A site dominated by aromatic rings and branched aliphatic side chains poses a problem of fit: a binder must cover that oily surface closely while accommodating the acidic groups among it. The target here, a prophage protein, presented such a site across its strands and loops.

Target sequence: MKRGISFEIPNEYGRFLEDILKPFKVEDYDWWIGGEESYIILDGKLDALFSGLIECMEGETLRNVIKNNDYYLIFQDLKAFPKGSKPIEIKTYDEFLKSNCELALLVVDSSYTTIYCKNDELVEGLYSNARNQDYTNIEYITDENDFRTGLTVW

Starting minibinder, 90 residues: GIEVVIKVRRKKDDDGNVSKVHVIVIVIAEGKIVKVATVQITVTPDNPRTLDFTFIITLKDGTIVTVDVTVEIDDDNADNPKYKSNIEIN

Here is the predicted structure of the unmutated complex.
Amino acid sequence: MKRGISFEIPNEYGRFLEDILKPFKVEDYDWWIGGEESYIILDGKLDALFSGLIECMEGETLRNVIKNNDYYLIFQDLKAFPKGSKPIEIKTYDEFLKSNCELALLVVDSSYTTIYCKNDELVEGLYSNARNQDYTNIEYITDENDFRTGLTVW
Amino acid sequence: GIEVVIKVRRKKDDDGNVSKVHVIVIVIAEGKIVKVATVQITVTPDNPRTLDFTFIITLKDGTIVTVDVTVEIDDDNADNPKYKSNIEIN
Repeated sequence: MKRGISFEIPNEYGRFLEDILKPFKVEDYDWWIGGEESYIILDGKLDALFSGLIECMEGETLRNVIKNNDYYLIFQDLKAFPKGSKPIEIKTYDEFLKSNCELALLVVDSSYTTIYCKNDELVEGLYSNARNQDYTNIEYITDENDFRTGLTVW
Repeated sequence: GIEVVIKVRRKKDDDGNVSKVHVIVIVIAEGKIVKVATVQITVTPDNPRTLDFTFIITLKDGTIVTVDVTVEIDDDNADNPKYKSNIEIN
């Protein structure tokens, strides 16, 4: 059974959250924001992509942030919940399954990207998009190959 | 100019003796983040670490710059480690 996909993005300043999530309607969800070591340059200075004071974000706001900025992803945790439900902290795969969270995106070490998603059609769309973006080491995550229990970037 | 920013995230074990430390080195040139390197290490009171990073940067005008960063980290300073950088234009 497919749980999601993994791949490597370039270790570069860019707009990779928009590119990665292209098949996903970000604006239709409410989001948990965690693992915040992602940065932008604002007015010539290093600034955080997300404020450390924000744990949750409406999908329309998140869409605007990832569309309208270039940024450097280093450690990033984004988890999508149905609009109108309150996003909560999800720390394990078991918690992910038991919750109404639909997608979990984890970026580690500026490159290693993991997406867990409960919708099989979206998993295939995310896989095809990763190929179209020419990301490397694209793999399905399955019940047979995934022994991960933690679902955080730290 | 060229700037180096170091970010550190530490998590100590339950006993308070061992720190899992993520070190993030960010190099900024020409108003952009041009290089990032990360490393995860373990630090104890008895085992300080020295980390060396080398970055090769090509500026807009084609100038090649080598940035060497040395980070000294121990249990006492893991939240604000000492570092030196050396910038060489080739």

All structures and binding changes described here were computed, not observed in an experiment.

The binder met the site with three strands, largely through isoleucines and valines. Each mutant was made from, and compared with, the best design so far, called the incumbent. Swaps always refer to binder residues.

## Mutant 1: positions 26 and 36

Ile26→Phe with Val36→Ile was predicted to impair binding severely. Ile26 had rested against target Tyr39, Leu46 and Ile74, and Val36 against target Tyr72 and Ile74. The larger replacements may have crowded this patch, but no reliable complex emerged to confirm it.

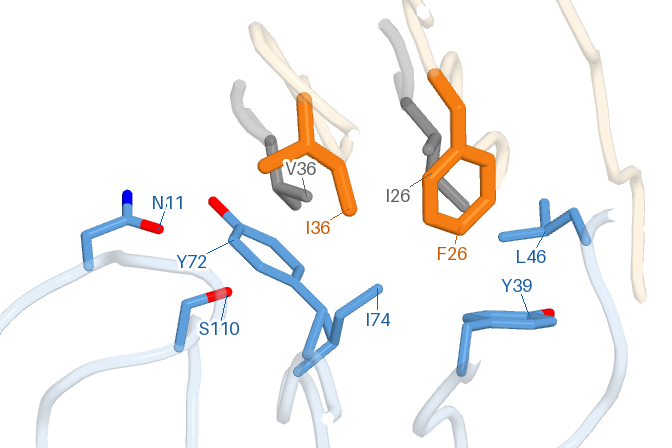
Ile26→Phe and Val36→Ile near target Tyr39, Leu46, Tyr72 and Ile74, with old side chains gray, new ones orange and target residues blue. Here and below, any dashes link polar atoms that lie close in one sampled model; only those that persist from model to model count as bonds in the text.

## Mutant 2: positions 9 and 33

Arg9→His and Ile33→Arg made binding far less likely, by the model. Arg9 had touched target Trp154, while Ile33 had nestled among target Tyr13, Tyr39, Ile41, Leu46 and Tyr72. The mutant could not be placed confidently, perhaps because that hydrophobic cluster tolerated a charge poorly.

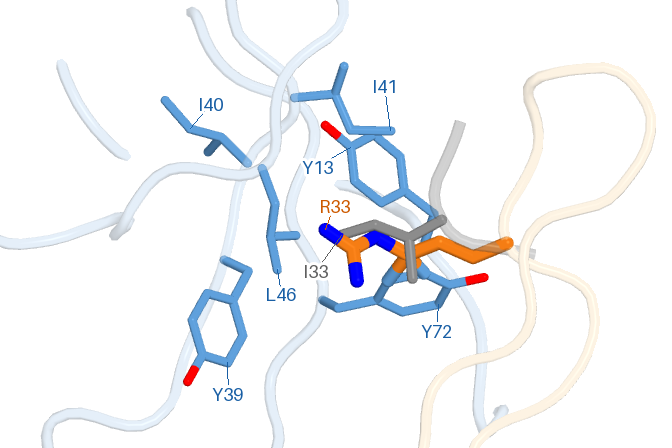
Ile33→Arg among target Tyr13, Tyr39, Ile41, Leu46 and Tyr72.

## Mutant 3: positions 9 and 36

With Arg9→Trp and Val36→Met, predicted affinity decreased sharply. The original residues had met target Trp154 and target Tyr72 and Ile74, respectively. Without a dependable bound structure, contacts could not explain the loss.

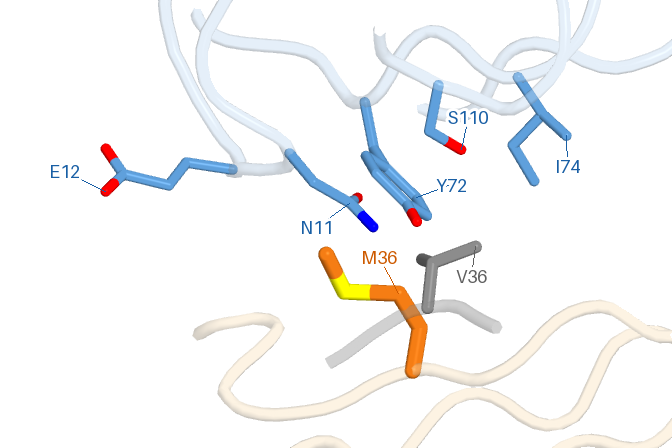
Val36→Met near target Asn11, Tyr72 and Ile74.

## Mutant 4: positions 20 and 33

Lys20→Ile plus Ile33→Thr underperformed badly in silico, leaving the binding mode uncertain. Lys20 had made no lasting contact, so suspicion fell on the smaller, polar threonine replacing Ile33 among the target's tyrosines.

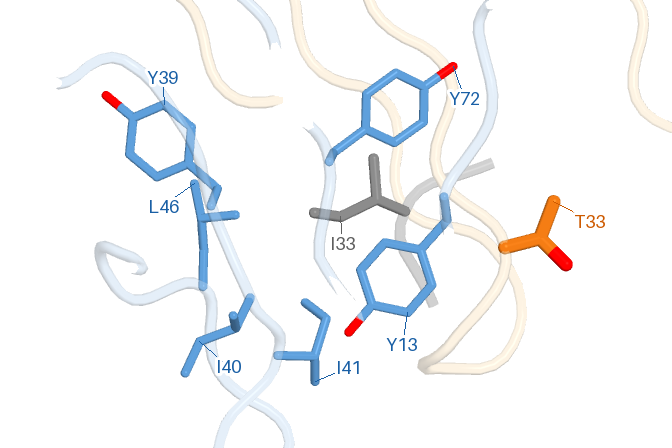
Ile33→Thr, laid onto the earlier design's pose, near target Tyr13, Tyr39 and Tyr72.

## Mutant 5: positions 9 and 33

The Arg9→Ile, Ile33→Tyr mutant was predicted to bind far more weakly. It too lacked a convincing placement. Tyrosine may have fitted poorly in Ile33's niche, though removing the arginine beside target Trp154 could also have mattered.

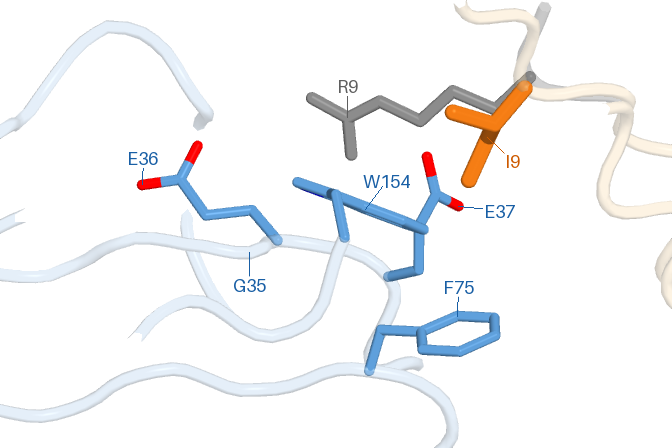
Arg9→Ile near target Glu37, Phe75 and Trp154.

## Mutant 6: positions 31 and 36

Gly31→Met and Val36→Leu were predicted to impair binding. Gly31 had grazed target Ile41, whereas methionine reached target Gly44. Leu36 kept valine's partners, and binder Lys20 gained packing and a hydrogen bond with target Trp154. These added contacts left the decline unexplained.

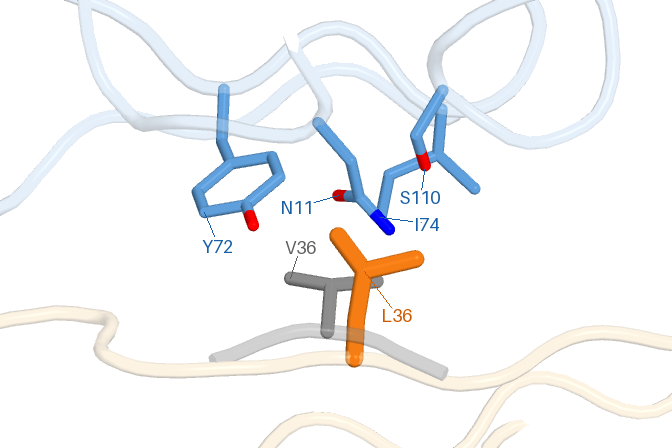
Val36→Leu beside target Tyr72 and Ile74.

## Mutant 7: positions 9 and 24

After Arg9→Glu and Ile24→Leu, predicted affinity decreased. Position 9 still touched target Trp154, and position 24 still met target Glu37, Ile74 and Phe75. A new negative charge near Glu37 was one possible cause, and leucine's different branching another.

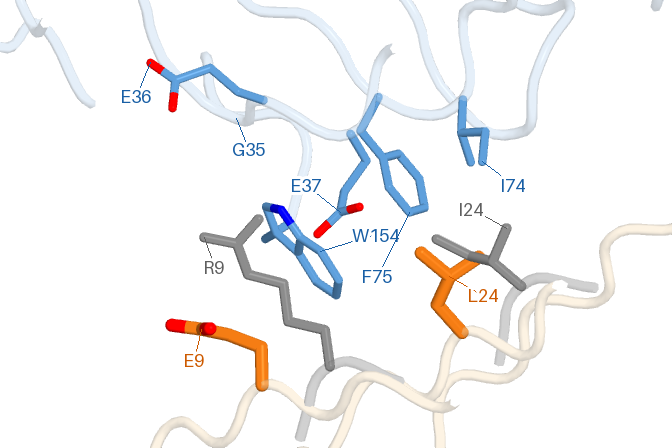
Ile24→Leu and Arg9→Glu near target Glu37, Ile74, Phe75 and Trp154.

## Mutant 8: positions 9 and 78

Arg9→Lys with Ala78→Glu left predicted affinity about the same, and neither swap was kept. Lysine preserved the positive charge and the contact with target Trp154, and formed a salt bridge with target Glu37. Position 78, in a loop, engaged the target in neither form.

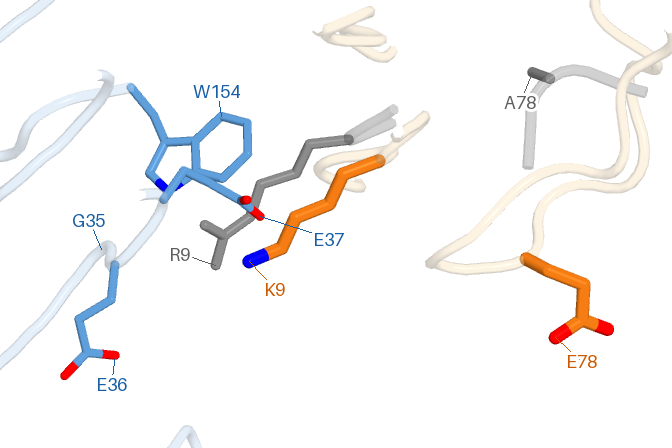
Arg9→Lys and Ala78→Glu, shown with target Glu37 and Trp154.

## Mutant 9: positions 33 and 36

Ile33→Leu and Val36→Ile underperformed in silico. Of the target cluster around Ile33, leucine retained only Tyr72. Ile36 kept valine's partners, but binder Ile26 lost target Ile74. Shape therefore seemed to matter even when hydrophobicity was conserved.

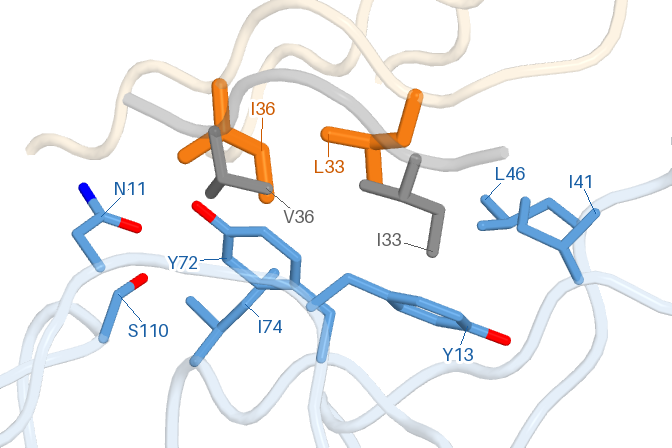
Ile33→Leu and Val36→Ile near target Tyr13, Leu46, Tyr72 and Ile74.

## Mutant 10: positions 22 and 36

Carrying His22→Asn and Val36→Leu, this mutant was far less likely to bind, by the model. Asn22 still touched target Phe75 and Trp154, and Leu36 target Tyr72 and Ile74, but binder Ile26 again lost Ile74. The small amide may have covered the aromatic pair less well than histidine's ring.

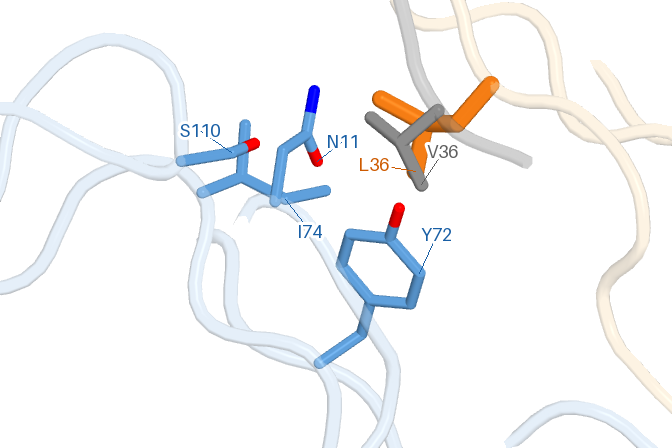
Val36→Leu with target Asn11, Tyr72, Ile74 and Ser110.

## Mutant 11: positions 22 and 26

His22→Arg with Ile26→Met was predicted to improve binding greatly, and this mutant became the incumbent. On the second strand, Arg22 kept target Phe75 and Trp154 and added a hydrogen bond to the backbone of target Val153. Arginine can lie along aromatic rings while its tip reaches a carbonyl.

Met26 retained target Tyr39, Leu46 and Ile74, perhaps settling among them more easily with its flexible chain. Binder Arg9 also gained a hydrogen bond to target Tyr39, and binder Lys20 and Gln40 closed onto target Trp154. Neither swap was tested alone, so the credit belonged to the pair.

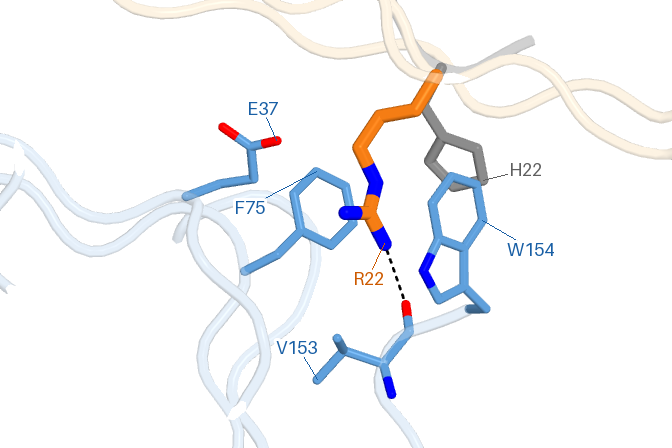
His22→Arg beside target Phe75, Val153 and Trp154.

## Mutant 12: positions 22 and 24

Arg22→Ser and Ile24→Phe decreased predicted affinity steeply. Serine lost target Phe75 and the bond to target Val153, while binder Lys11 and Lys20 let go of target Trp154. Phe24 extended its contacts to that tryptophan, apparently without compensating.

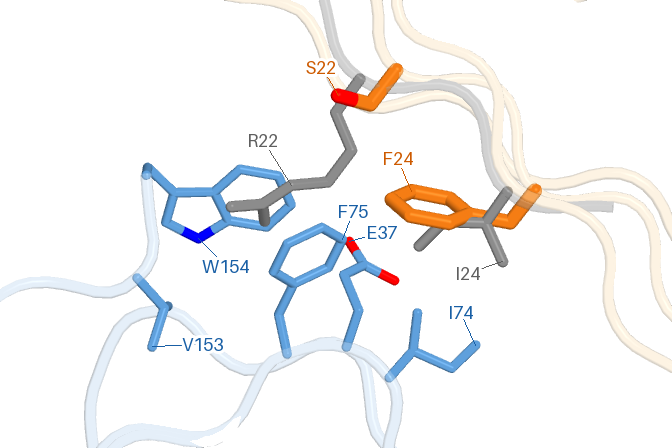
Ile24→Phe and Arg22→Ser near target Phe75, Val153 and Trp154.

## Mutant 13: positions 22 and 26

With Arg22→Met and Met26→Trp, the design was predicted to bind much more weakly. Met22 kept the aromatic contacts but could not donate the hydrogen bond to target Val153. Trp26 kept methionine's partners, yet its bulk may have explained why binder Ile24 parted from target Ile74.

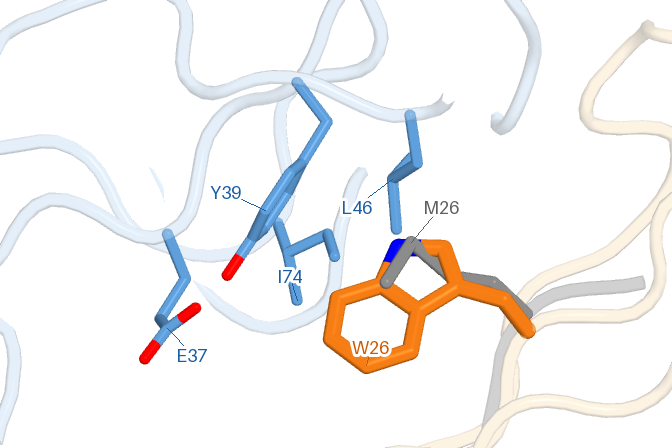
Met26→Trp among target Glu37, Tyr39, Leu46 and Ile74.

## Mutant 14: positions 10 and 36

Arg10→Leu plus Val36→Gln outperformed the incumbent in silico and replaced it. Position 10 only brushed target Trp154, before and after. On the third strand, Gln36 stayed against target Tyr72 and Ile74, trading a backbone hydrogen bond with target Asn11 for hydrogen bonds to target Asp109 and Ser110. A carbon stem ending in an amide plausibly suited this boundary between oily and polar surface.

Nearby, binder Lys32 and Ile33 gained interactions with target Tyr13, although binder Val5 and Arg9 lost contacts elsewhere.

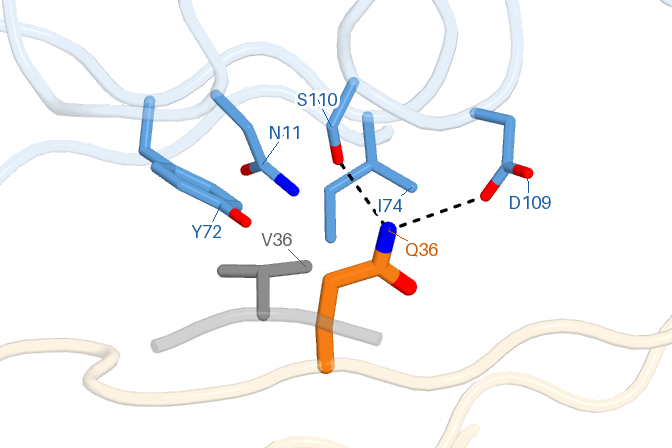
Val36→Gln near target Tyr72, Ile74, Asp109 and Ser110.

## Mutant 15: positions 36 and 39

Gln36→Val with Val39→Gln made little difference to predicted binding, so the incumbent stayed. Val36 exchanged glutamine's polar contacts for backbone hydrogen bonds to target Asn11 and Tyr72, and binder position 39 remained disengaged. This cautioned against crediting Gln36 alone for the preceding gain: Leu10 may have contributed, or Gln39 may have offset a loss.

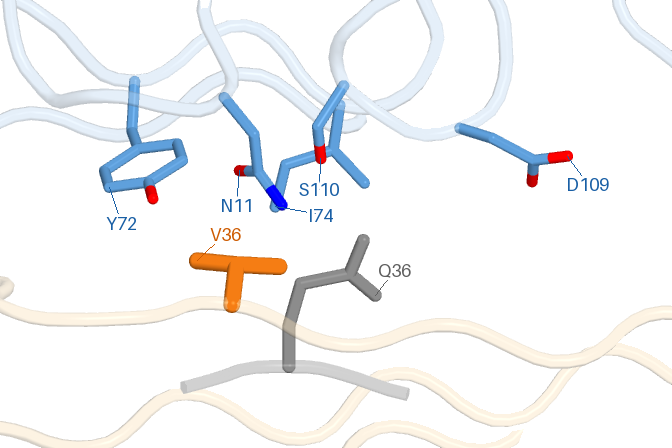
Gln36→Val near target Asn11, Tyr72, Asp109 and Ser110.

## Mutant 16: positions 24 and 33

Ile24→Val and Ile33→Tyr were predicted to impair binding heavily. The shorter Val24 held target Ile74 but lost target Glu37 and Phe75. Tyr33 made no persistent contact, forfeiting both isoleucine's packing and its backbone hydrogen bond to target Tyr13. Either loss could have been costly.

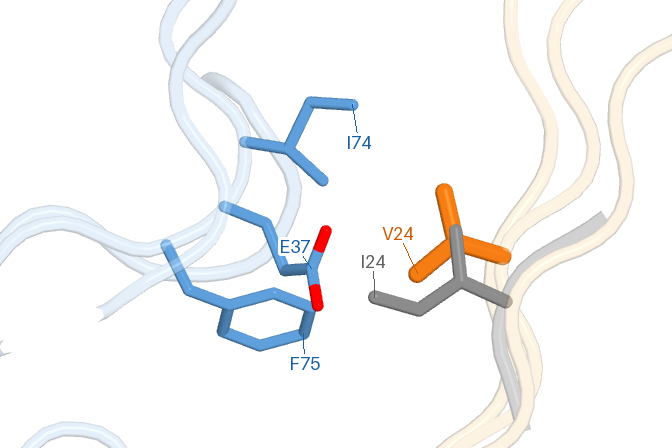
Ile24→Val beside target Glu37, Ile74 and Phe75.

## Mutant 17: positions 7 and 10

Lys7→Ile and Leu10→Trp decreased predicted affinity. Lys7 had skimmed target Glu37 and Tyr39, and isoleucine settled against the latter. Trp10 still hardly reached target Trp154. Binder Lys32 and Ile33 lost interactions with target Tyr13, but so had they in mutant 15 without a net penalty, leaving the cause unclear.

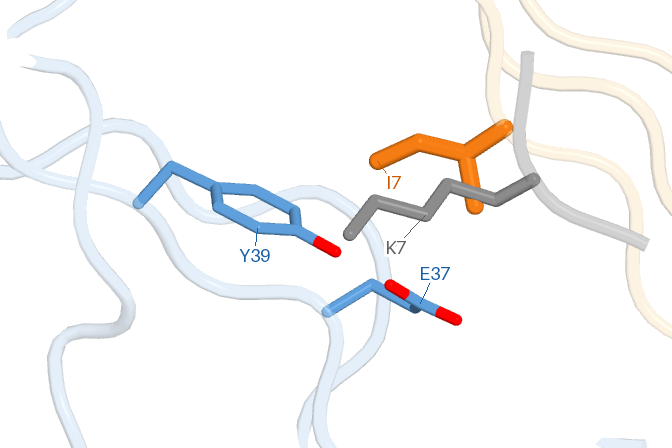
Lys7→Ile near target Glu37 and Tyr39.

## The best design and what the target favored

Mutant 14 finished best, carrying Arg10→Leu, His22→Arg, Ile26→Met and Val36→Gln. It was predicted to bind far more tightly than the start, with a confidently modelled interface.

Final sequence: GIEVVIKVRLKKDDDGNVSKVRVIVMVIAEGKIVKQATVQITVTPDNPRTLDFTFIITLKDGTIVTVDVTVEIDDDNADNPKYKSNIEIN

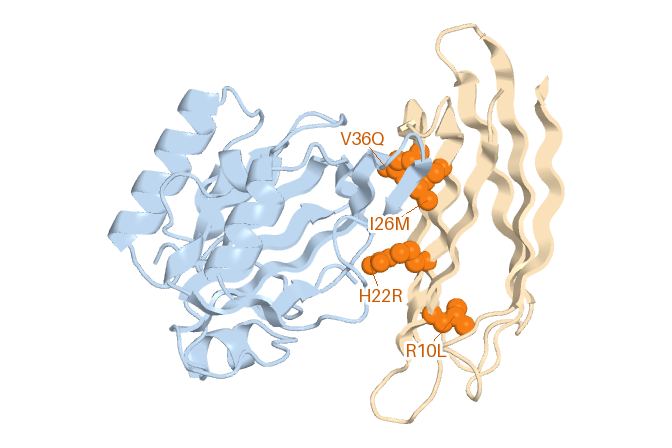
The final complex, with the target pale blue, the binder pale orange and side chains that differ from the start as orange spheres.

The predictions favored a closely fitted hydrophobic center: binder Ile24 against target Ile74 and Phe75, Met26 against target Tyr39, Leu46 and Ile74, and Ile33 among the target's tyrosines. Around it, they favored arginine at 22, covering target Phe75 and Trp154 while bonding to the neighboring backbone. Position 9 accepted arginine or lysine near target Glu37, and position 36 accepted glutamine or valine.

Because swaps came in pairs, the warnings were less certain for any single position. The predictions argued against aromatic rings at 24 or 26, leucine or valine at 24, short polar residues or methionine at 22, losing the positive charge at 9, and hydrophobic residues larger than valine at 36. Every mutant that replaced Ile33, even with leucine, was predicted to bind more weakly.